Student: How does a binder cover a helical surface where greasy methionine, isoleucine and valine side chains lie among charged ones? That is the problem posed by this site on Nuclease PIN from Alphaproteobacteria.

The target sequence is: MLLAVRRSFITPFDRGDIKDLIQSMDDAIDMMHKTVKTIRLYEQKTFDPGMREMATIIVQAAHLIGEAIPLLDRIGANHNRLIAIAEDVTRIEGRADELHDLGLKDLFRRHGASNPMAYIIGSEIYGELEKVIDRFEDVANEISGIVIENV

The starting design, a 65-residue minibinder, is: RKRIHFQIRVAVYLLEVFLPLLRAEEEDVAAVSRETDRRFDESIAAFKEFQARDDAEYARELRRR

Structure prediction before any mutation:
Amino acid sequence: MLLAVRRSFITPFDRGDIKDLIQSMDDAIDMMHKTVKTIRLYEQKTFDPGMREMATIIVQAAHLIGEAIPLLDRIGANHNRLIAIAEDVTRIEGRADELHDLGLKDLFRRHGASNPMAYIIGSEIYGELEKVIDRFEDVANEISGIVIENV
Amino acid sequence: RKRIHFQIRVAVYLLEVFLPLLRAEEEDVAAVSRETDRRFDESIAAFKEFQARDDAEYARELRRR
Repeated sequence: MLLAVRRSFITPFDRGDIKDLIQSMDDAIDMMHKTVKTIRLYEQKTFDPGMREMATIIVQAAHLIGEAIPLLDRIGANHNRLIAIAEDVTRIEGRADELHDLGLKDLFRRHGASNPMAYIIGSEIYGELEKVIDRFEDVANEISGIVIENV
Repeated sequence: RKRIHFQIRVAVYLLEVFLPLLRAEEEDVAAVSRETDRRFDESIAAFKEFQARDDAEYARELRRR
């Protein structure tokens, strides 16, 4: 009761919260762009199934974040959904960590001795993809923090 | 607030442009990646322009308070 009354005099989220969300999203977009530049720089022509699956997972996380953003306009009414979205992004990040580890092990087995340059390049691409999902998890964590602060 | 909504739309668009790159036929990857890079440059520039206008608008509103 008391927190609900006090919240009527505070905006659902402030300028600092918005800045953090924007920065995390900028970082995600920049990392995706870096991945494209890595592919072009090294003239990479083929991609592991794990890389494709990580990219699919990243798309899932982006859609979840896209659903969450408009819900921030009414945090009280939407708090359960916002928390569920954040939990889903965290689960997706955990799955991406698994794919990253398995992908690196597979790359090392296939290329580690025979084609170290292919290993280095593939490892860089996997790492860049993981960093993208990490930034989306940062956004989800920031959203969770906003929800807790305003419930 | 308009800024974060616009940014997420840009991010989703860029992901949808990025994902086909990883599924492209070997002979097409160079061309697809060049187009993808161009679309990233374009979208980031558009967002930065939007951000600059939004910052100026917010600064004016803050002074009016």

Tutor: It has to bury the nonpolar groups while leaving the charges access to water or a partner, and this design brings two helices to the task. All the structures and binding outcomes here are computed predictions, not measurements.

Student: In the first trial, does F18I with F47L help or hurt the starting design?

Tutor: Neither, as predicted, so the start remains the running best. On binder helix 1, F18 lies against target T35, V36 and L129, whereas isoleucine meets M32 and V36. On helix 2, binder position 47 goes from grazing target D26 to resting on I29. A loss at one position could be masking a gain at the other.

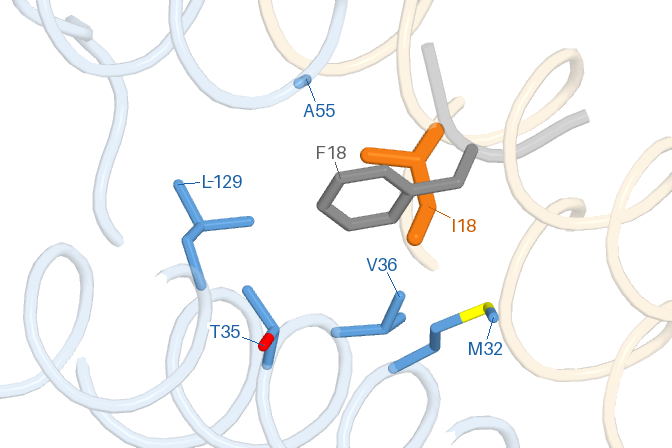
F18I near target M32, T35, V36 and L129, with the old side chain gray, the new one orange and target residues blue. Only one of the repeated predictions is pictured each time, with dashes for its possible hydrogen bonds; the description keeps to bonds found in a majority of the models.

Student: Does L21W in the binder compromise binding relative to the running best?

Tutor: Yes, predicted binding suffers badly. This helix 1 leucine sits against target I39, and with tryptophan there is no reliable model of the complex. The large ring may simply not fit.

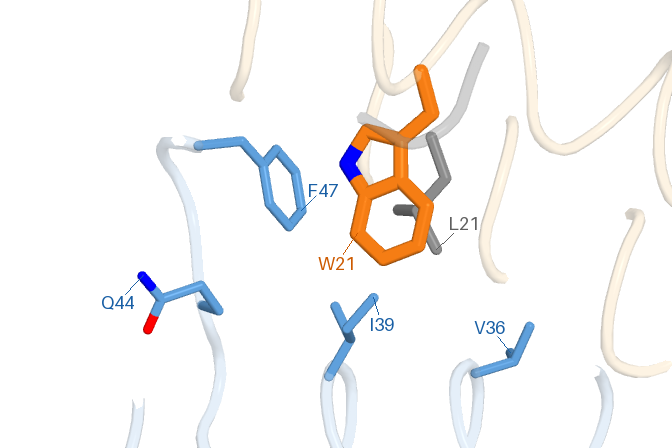
Binder L21W beside target V36, I39, Q44 and F47.

Student: If we introduce I4L and L19I, should we expect the binder to improve?

Tutor: No, expect no meaningful change, and neither is kept. On helix 1, either side chain at position 4 touches target L21, I22 and I69, while position 19 keeps target A55 and adds V59. Swapping these isomers preserves size and greasiness, which probably explains the tolerance.

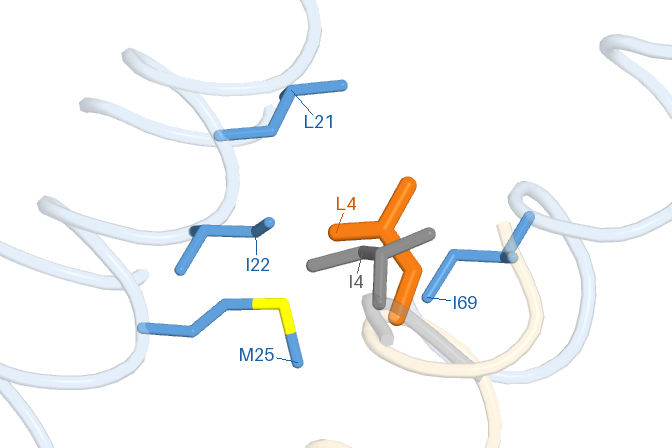
I4L among target L21, I22, M25 and I69.

Student: Tell me whether T36S hurts or helps binding.

Tutor: It hurts predicted binding severely. T36 on binder helix 2 rests on target V36, and the serine variant cannot be placed with confidence. Serine keeps the hydroxyl but lacks the methyl group, suggesting that this small nonpolar contact matters.

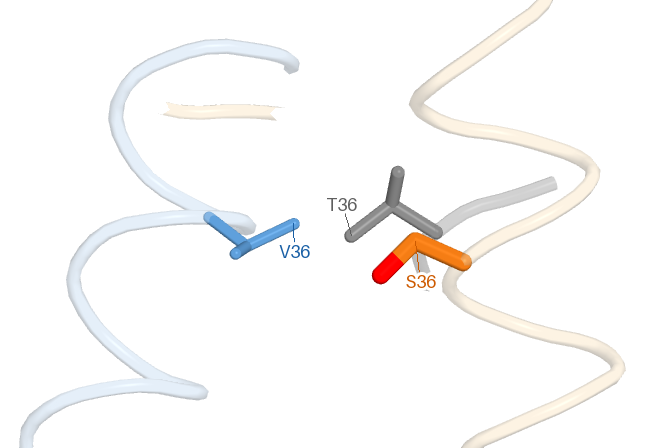
T36S next to target V36.

Student: Does R3Y together with S33A help or hurt?

Tutor: It helps in the prediction, and both substitutions enter the running best. Binder position 3 on helix 1 still touches target I22, and position 33 on helix 2 still touches target R40. Elsewhere, binder D37 gains target V36 and binder F47 gains target I29, while binder R1 leaves target I18. Alanine favors a helix more than serine does, which may contribute, but the trial cannot assign credit to either change.

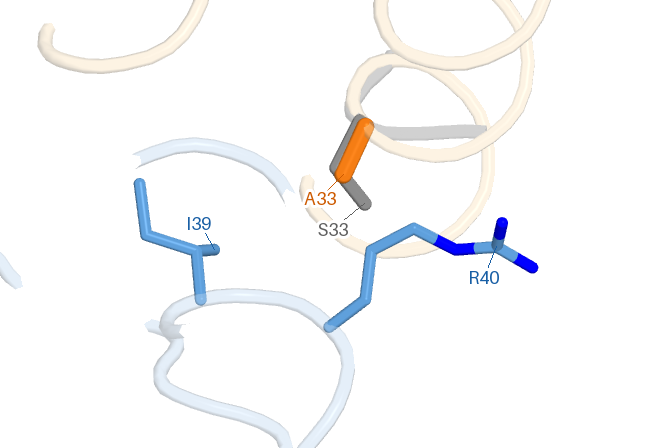
S33A beside target I39 and R40.

Student: Does L15A compromise binding relative to that design?

Tutor: No, it's a predicted improvement, and it is carried forward. On helix 1, leucine reaches target M32, I58, V59 and F136, while alanine keeps only M32 and V59. A few other contacts also go, but binder A11 now meets target F136, binder F18 meets target M32, and binder L21 meets target V36. Perhaps the smaller side chain lets its neighbors settle closer.

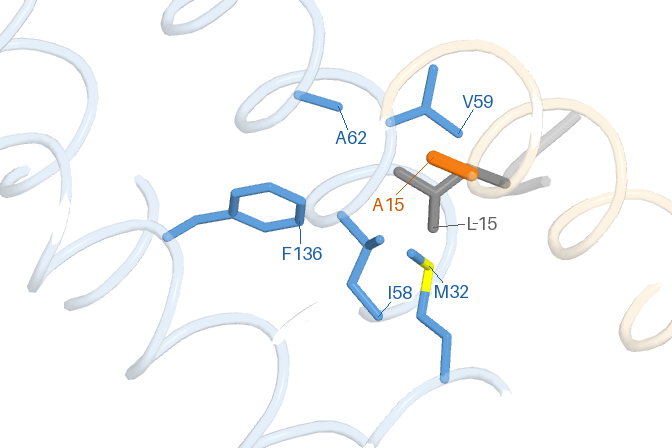
L15A among target M32, I58, V59 and F136.

Student: Should we expect an improvement from D37T?

Tutor: No, expect about the same binding, so aspartate stays. From helix 2, binder D37 forms salt bridges with target K37 and R40, hydrogen bonds to H33, and lies against V36 and R40. Threonine engages only R40, through packing and a hydrogen bond. The salt bridges therefore seem dispensable, possibly because water competes for those charges.

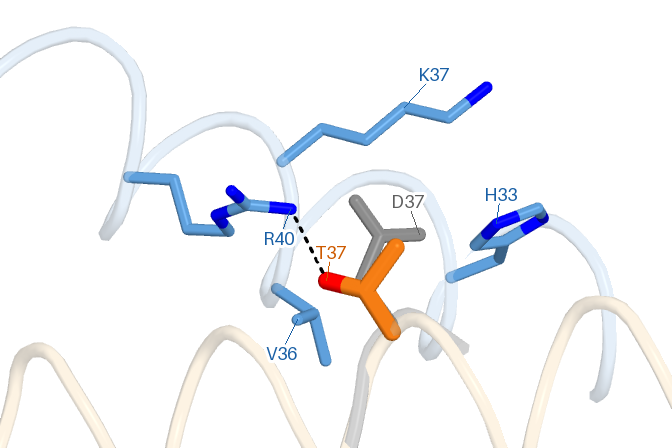
D37T facing target H33, V36, K37 and R40.

Student: Do A15N and D41H together hurt or help?

Tutor: They hurt greatly, by the prediction. Binder A15 touches target M32 and V59, and D41 on binder helix 2 hydrogen bonds to target H33. The variant has no trustworthy bound structure. Burying a polar amide among greasy side chains could be costly, though the histidine may share the blame.

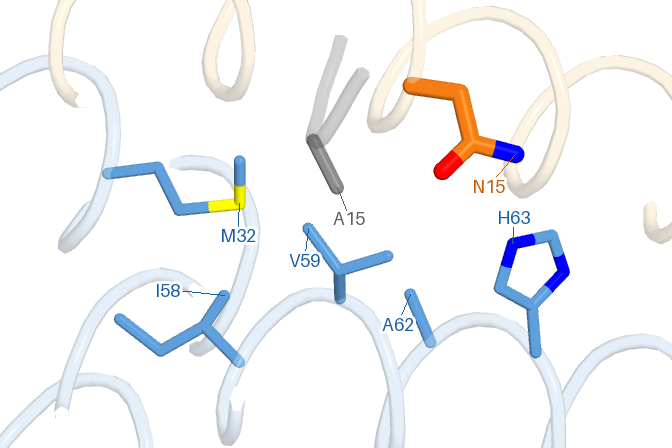
A15N near target M32, I58, V59 and A62.

Student: Does V12I help or hurt?

Tutor: Neither, in the model, and valine is retained. This helix 1 position keeps target A62 and adds H63, while binder F18 loses target M32. There appears to be room for the extra carbon but little reward for it.

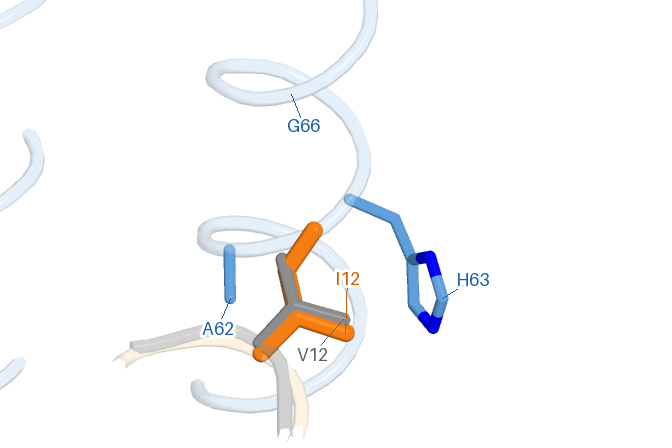
V12I beside target A62, H63 and G66.

Student: Does D41E compromise binding?

Tutor: No, it is predicted to match the running best, which stays as it is. The longer acid trades a hydrogen bond with target H33 for a salt bridge with target K37, apparently an even exchange.

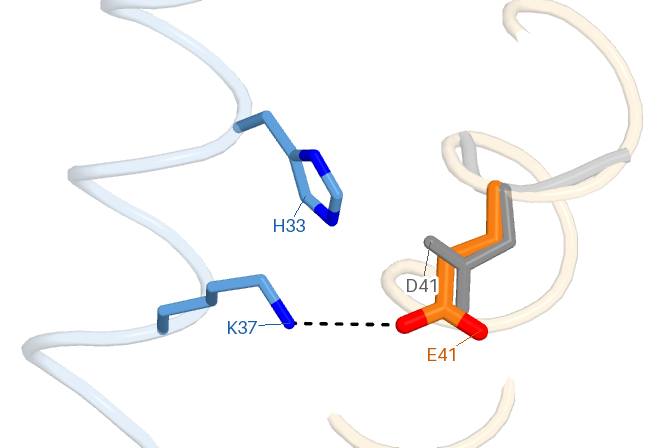
D41E with target H33 and K37.

Student: If we introduce L14Y and D37K, should the binder improve?

Tutor: No, expect a steep decline. On helix 1, tyrosine lies against target I29 and M32, which leucine only brushes. Lysine at binder position 37 gives up the salt bridges and the hydrogen bond, and puts a positive charge near target R40. Since neutral threonine is tolerated there, repulsion is a likelier cause than the lost bridges, although the tyrosine cannot be cleared.

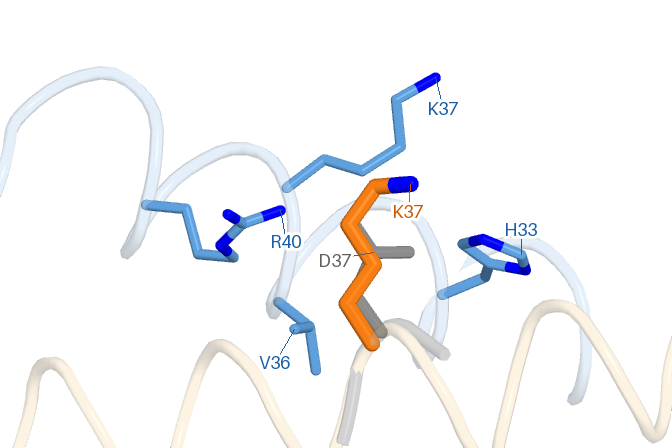
D37K facing target H33, V36, K37 and R40.

Student: Say whether F40W hurts or helps.

Tutor: It hurts modelled binding considerably. F40 on binder helix 2 covers target M32, H33 and V36, while tryptophan exchanges V36 for I29. Binder A11 also loses target F136, binder D37 loses target V36, and binder D41 loses its hydrogen bond to target H33. The bigger ring seems to disturb the fit of both helices.

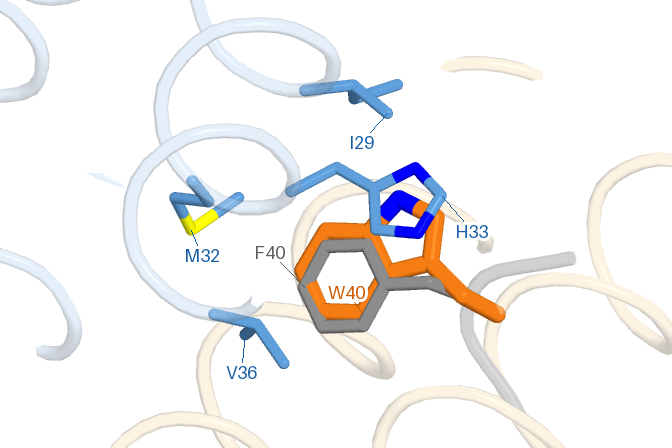
F40W among target I29, M32, H33 and V36.

Student: And does V29Y help or hurt?

Tutor: It hurts, with a large predicted drop. V29 on binder helix 2 nestles against K45 and F47 in a target loop. Tyrosine keeps both and adds target Q44, including a hydrogen bond to its backbone. However, binder A33 and R34 lose target R40, and binder F18 loses target M32, so the added bulk may prop the binder away.

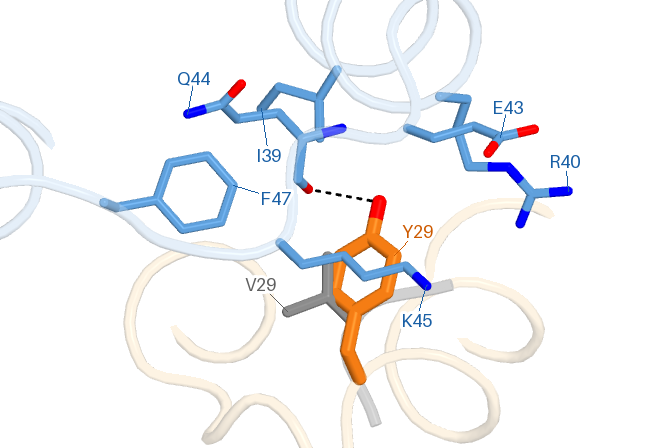
V29Y near target R40, Q44, K45 and F47.

Student: Does E26I compromise binding relative to the running best?

Tutor: Yes, the prediction is far worse. E26 on binder helix 2 lies along target K45 and T46 in that loop, and the isoleucine variant has no dependable placement. A branched, greasy side chain may suit this polar spot poorly.

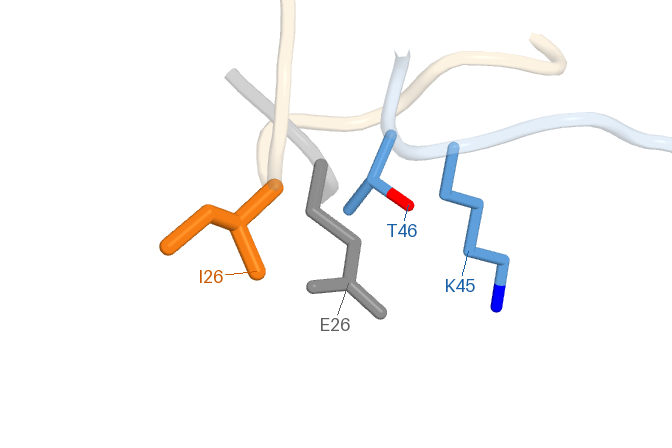
E26I beside target K45 and T46.

Student: With H5I and E26L, should we expect improvement?

Tutor: No, expect a large decline. H5 on binder helix 1 rests on target I69, which isoleucine hardly reaches. Binder L26 makes a backbone-to-backbone hydrogen bond with target K45 but loses glutamate's packing against K45 and T46. Given E26I, I suspect position 26, though this trial does not isolate it.

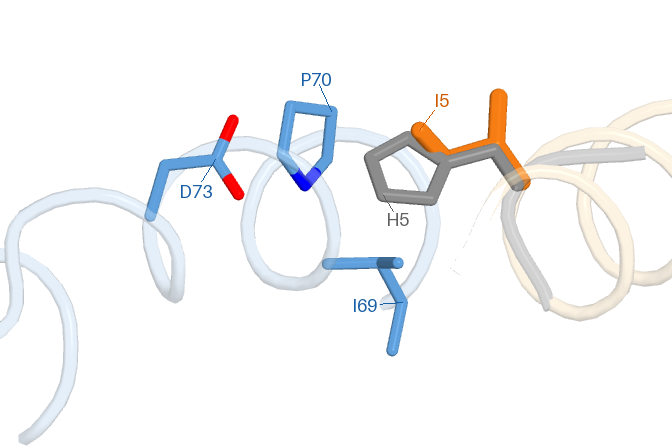
H5I near target I69, P70 and D73.

Student: Tell me whether R23K hurts or helps.

Tutor: Neither, as computed, so arginine remains. R23 on binder helix 1 leans on target R52 and hydrogen bonds to T56, while lysine only skims both. Those contacts seem to contribute little.

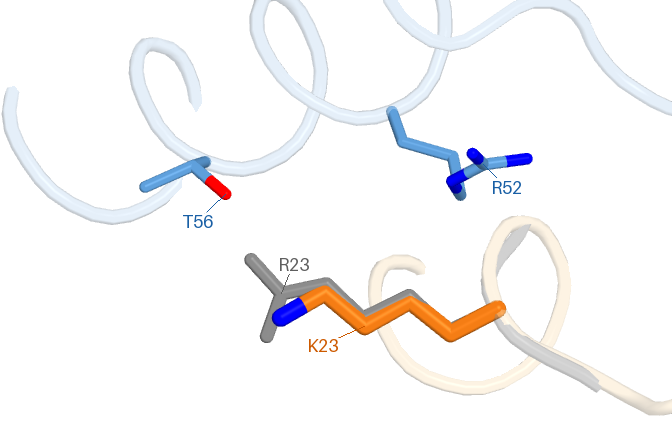
R23K with target R52 and T56.

Student: Does I8P help or hurt?

Tutor: It helps predicted binding and joins the running best. Binder I8 contacts target M25, I65, G66 and I69, and proline retains M25 and I69. Binder I4 and H5 both leave target I69, and H5 gains a hydrogen bond to target D73. Proline usually disrupts helices, but this early in helix 1 it might reposition the first turn usefully. The contacts alone don't settle the reason.

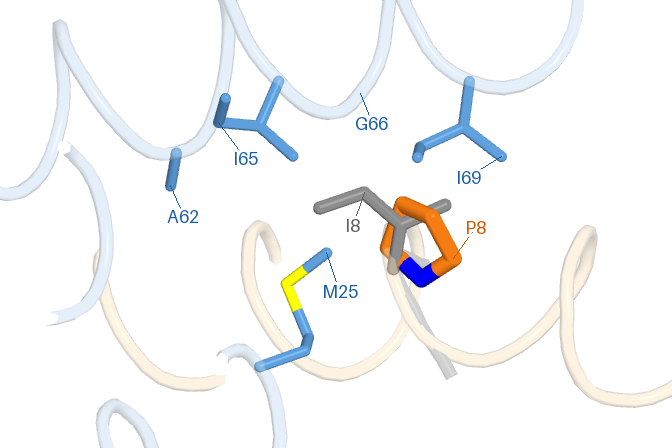
I8P among target M25, I65, G66 and I69.

Student: Which design ranks highest overall?

Tutor: The one carrying R3Y, I8P, L15A and S33A, which has a confidently modelled interface and is predicted to bind far better than the start.

Its sequence is: RKYIHFQPRVAVYLAEVFLPLLRAEEEDVAAVARETDRRFDESIAAFKEFQARDDAEYARELRRR

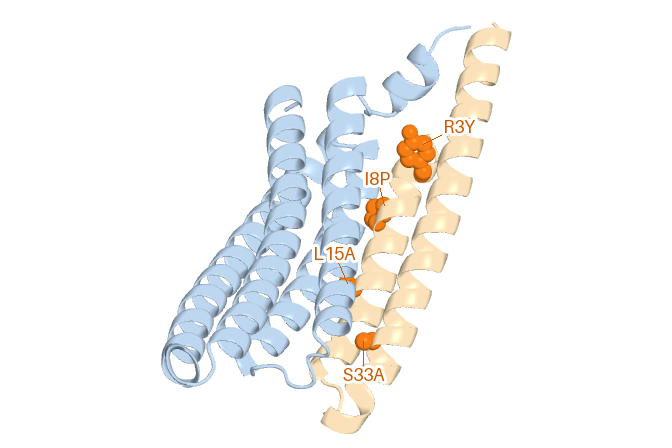
The whole final complex, with the target pale blue, the binder pale orange and the side chains that differ from the start as orange spheres.

Student: So what does this target want from a binder?

Tutor: The predictions favor a nonpolar face on helix 1 with carefully limited bulk. Binder I4 and P8 cover the patch around target I22, M25 and I69. Small A11 and A15 face target I29, M32, V59 and F136, while binder F18, L19, L21 and L22 extend the cover toward target V36, I39, F47 and A55.

On helix 2, they favor glutamate at 26 and compact valine at 29 against the target loop, threonine at 36 on target V36, and phenylalanine at 40 over target M32 and H33. Alanine at 33 is supported only as a pair with tyrosine at 3. Some polar contacts allow more freedom, with either aspartate or threonine at 37, either acid at 41, and either arginine or lysine at 23.

They argue against larger aromatics at binder positions 21, 29 and 40, greasy replacements at 26, and serine at 36. Asparagine at 15 and lysine at 37 also look risky, though each appears only alongside another substitution. Throughout, the predictions favor side chains that let both helices sit well on the target, even when those side chains touch less of it themselves.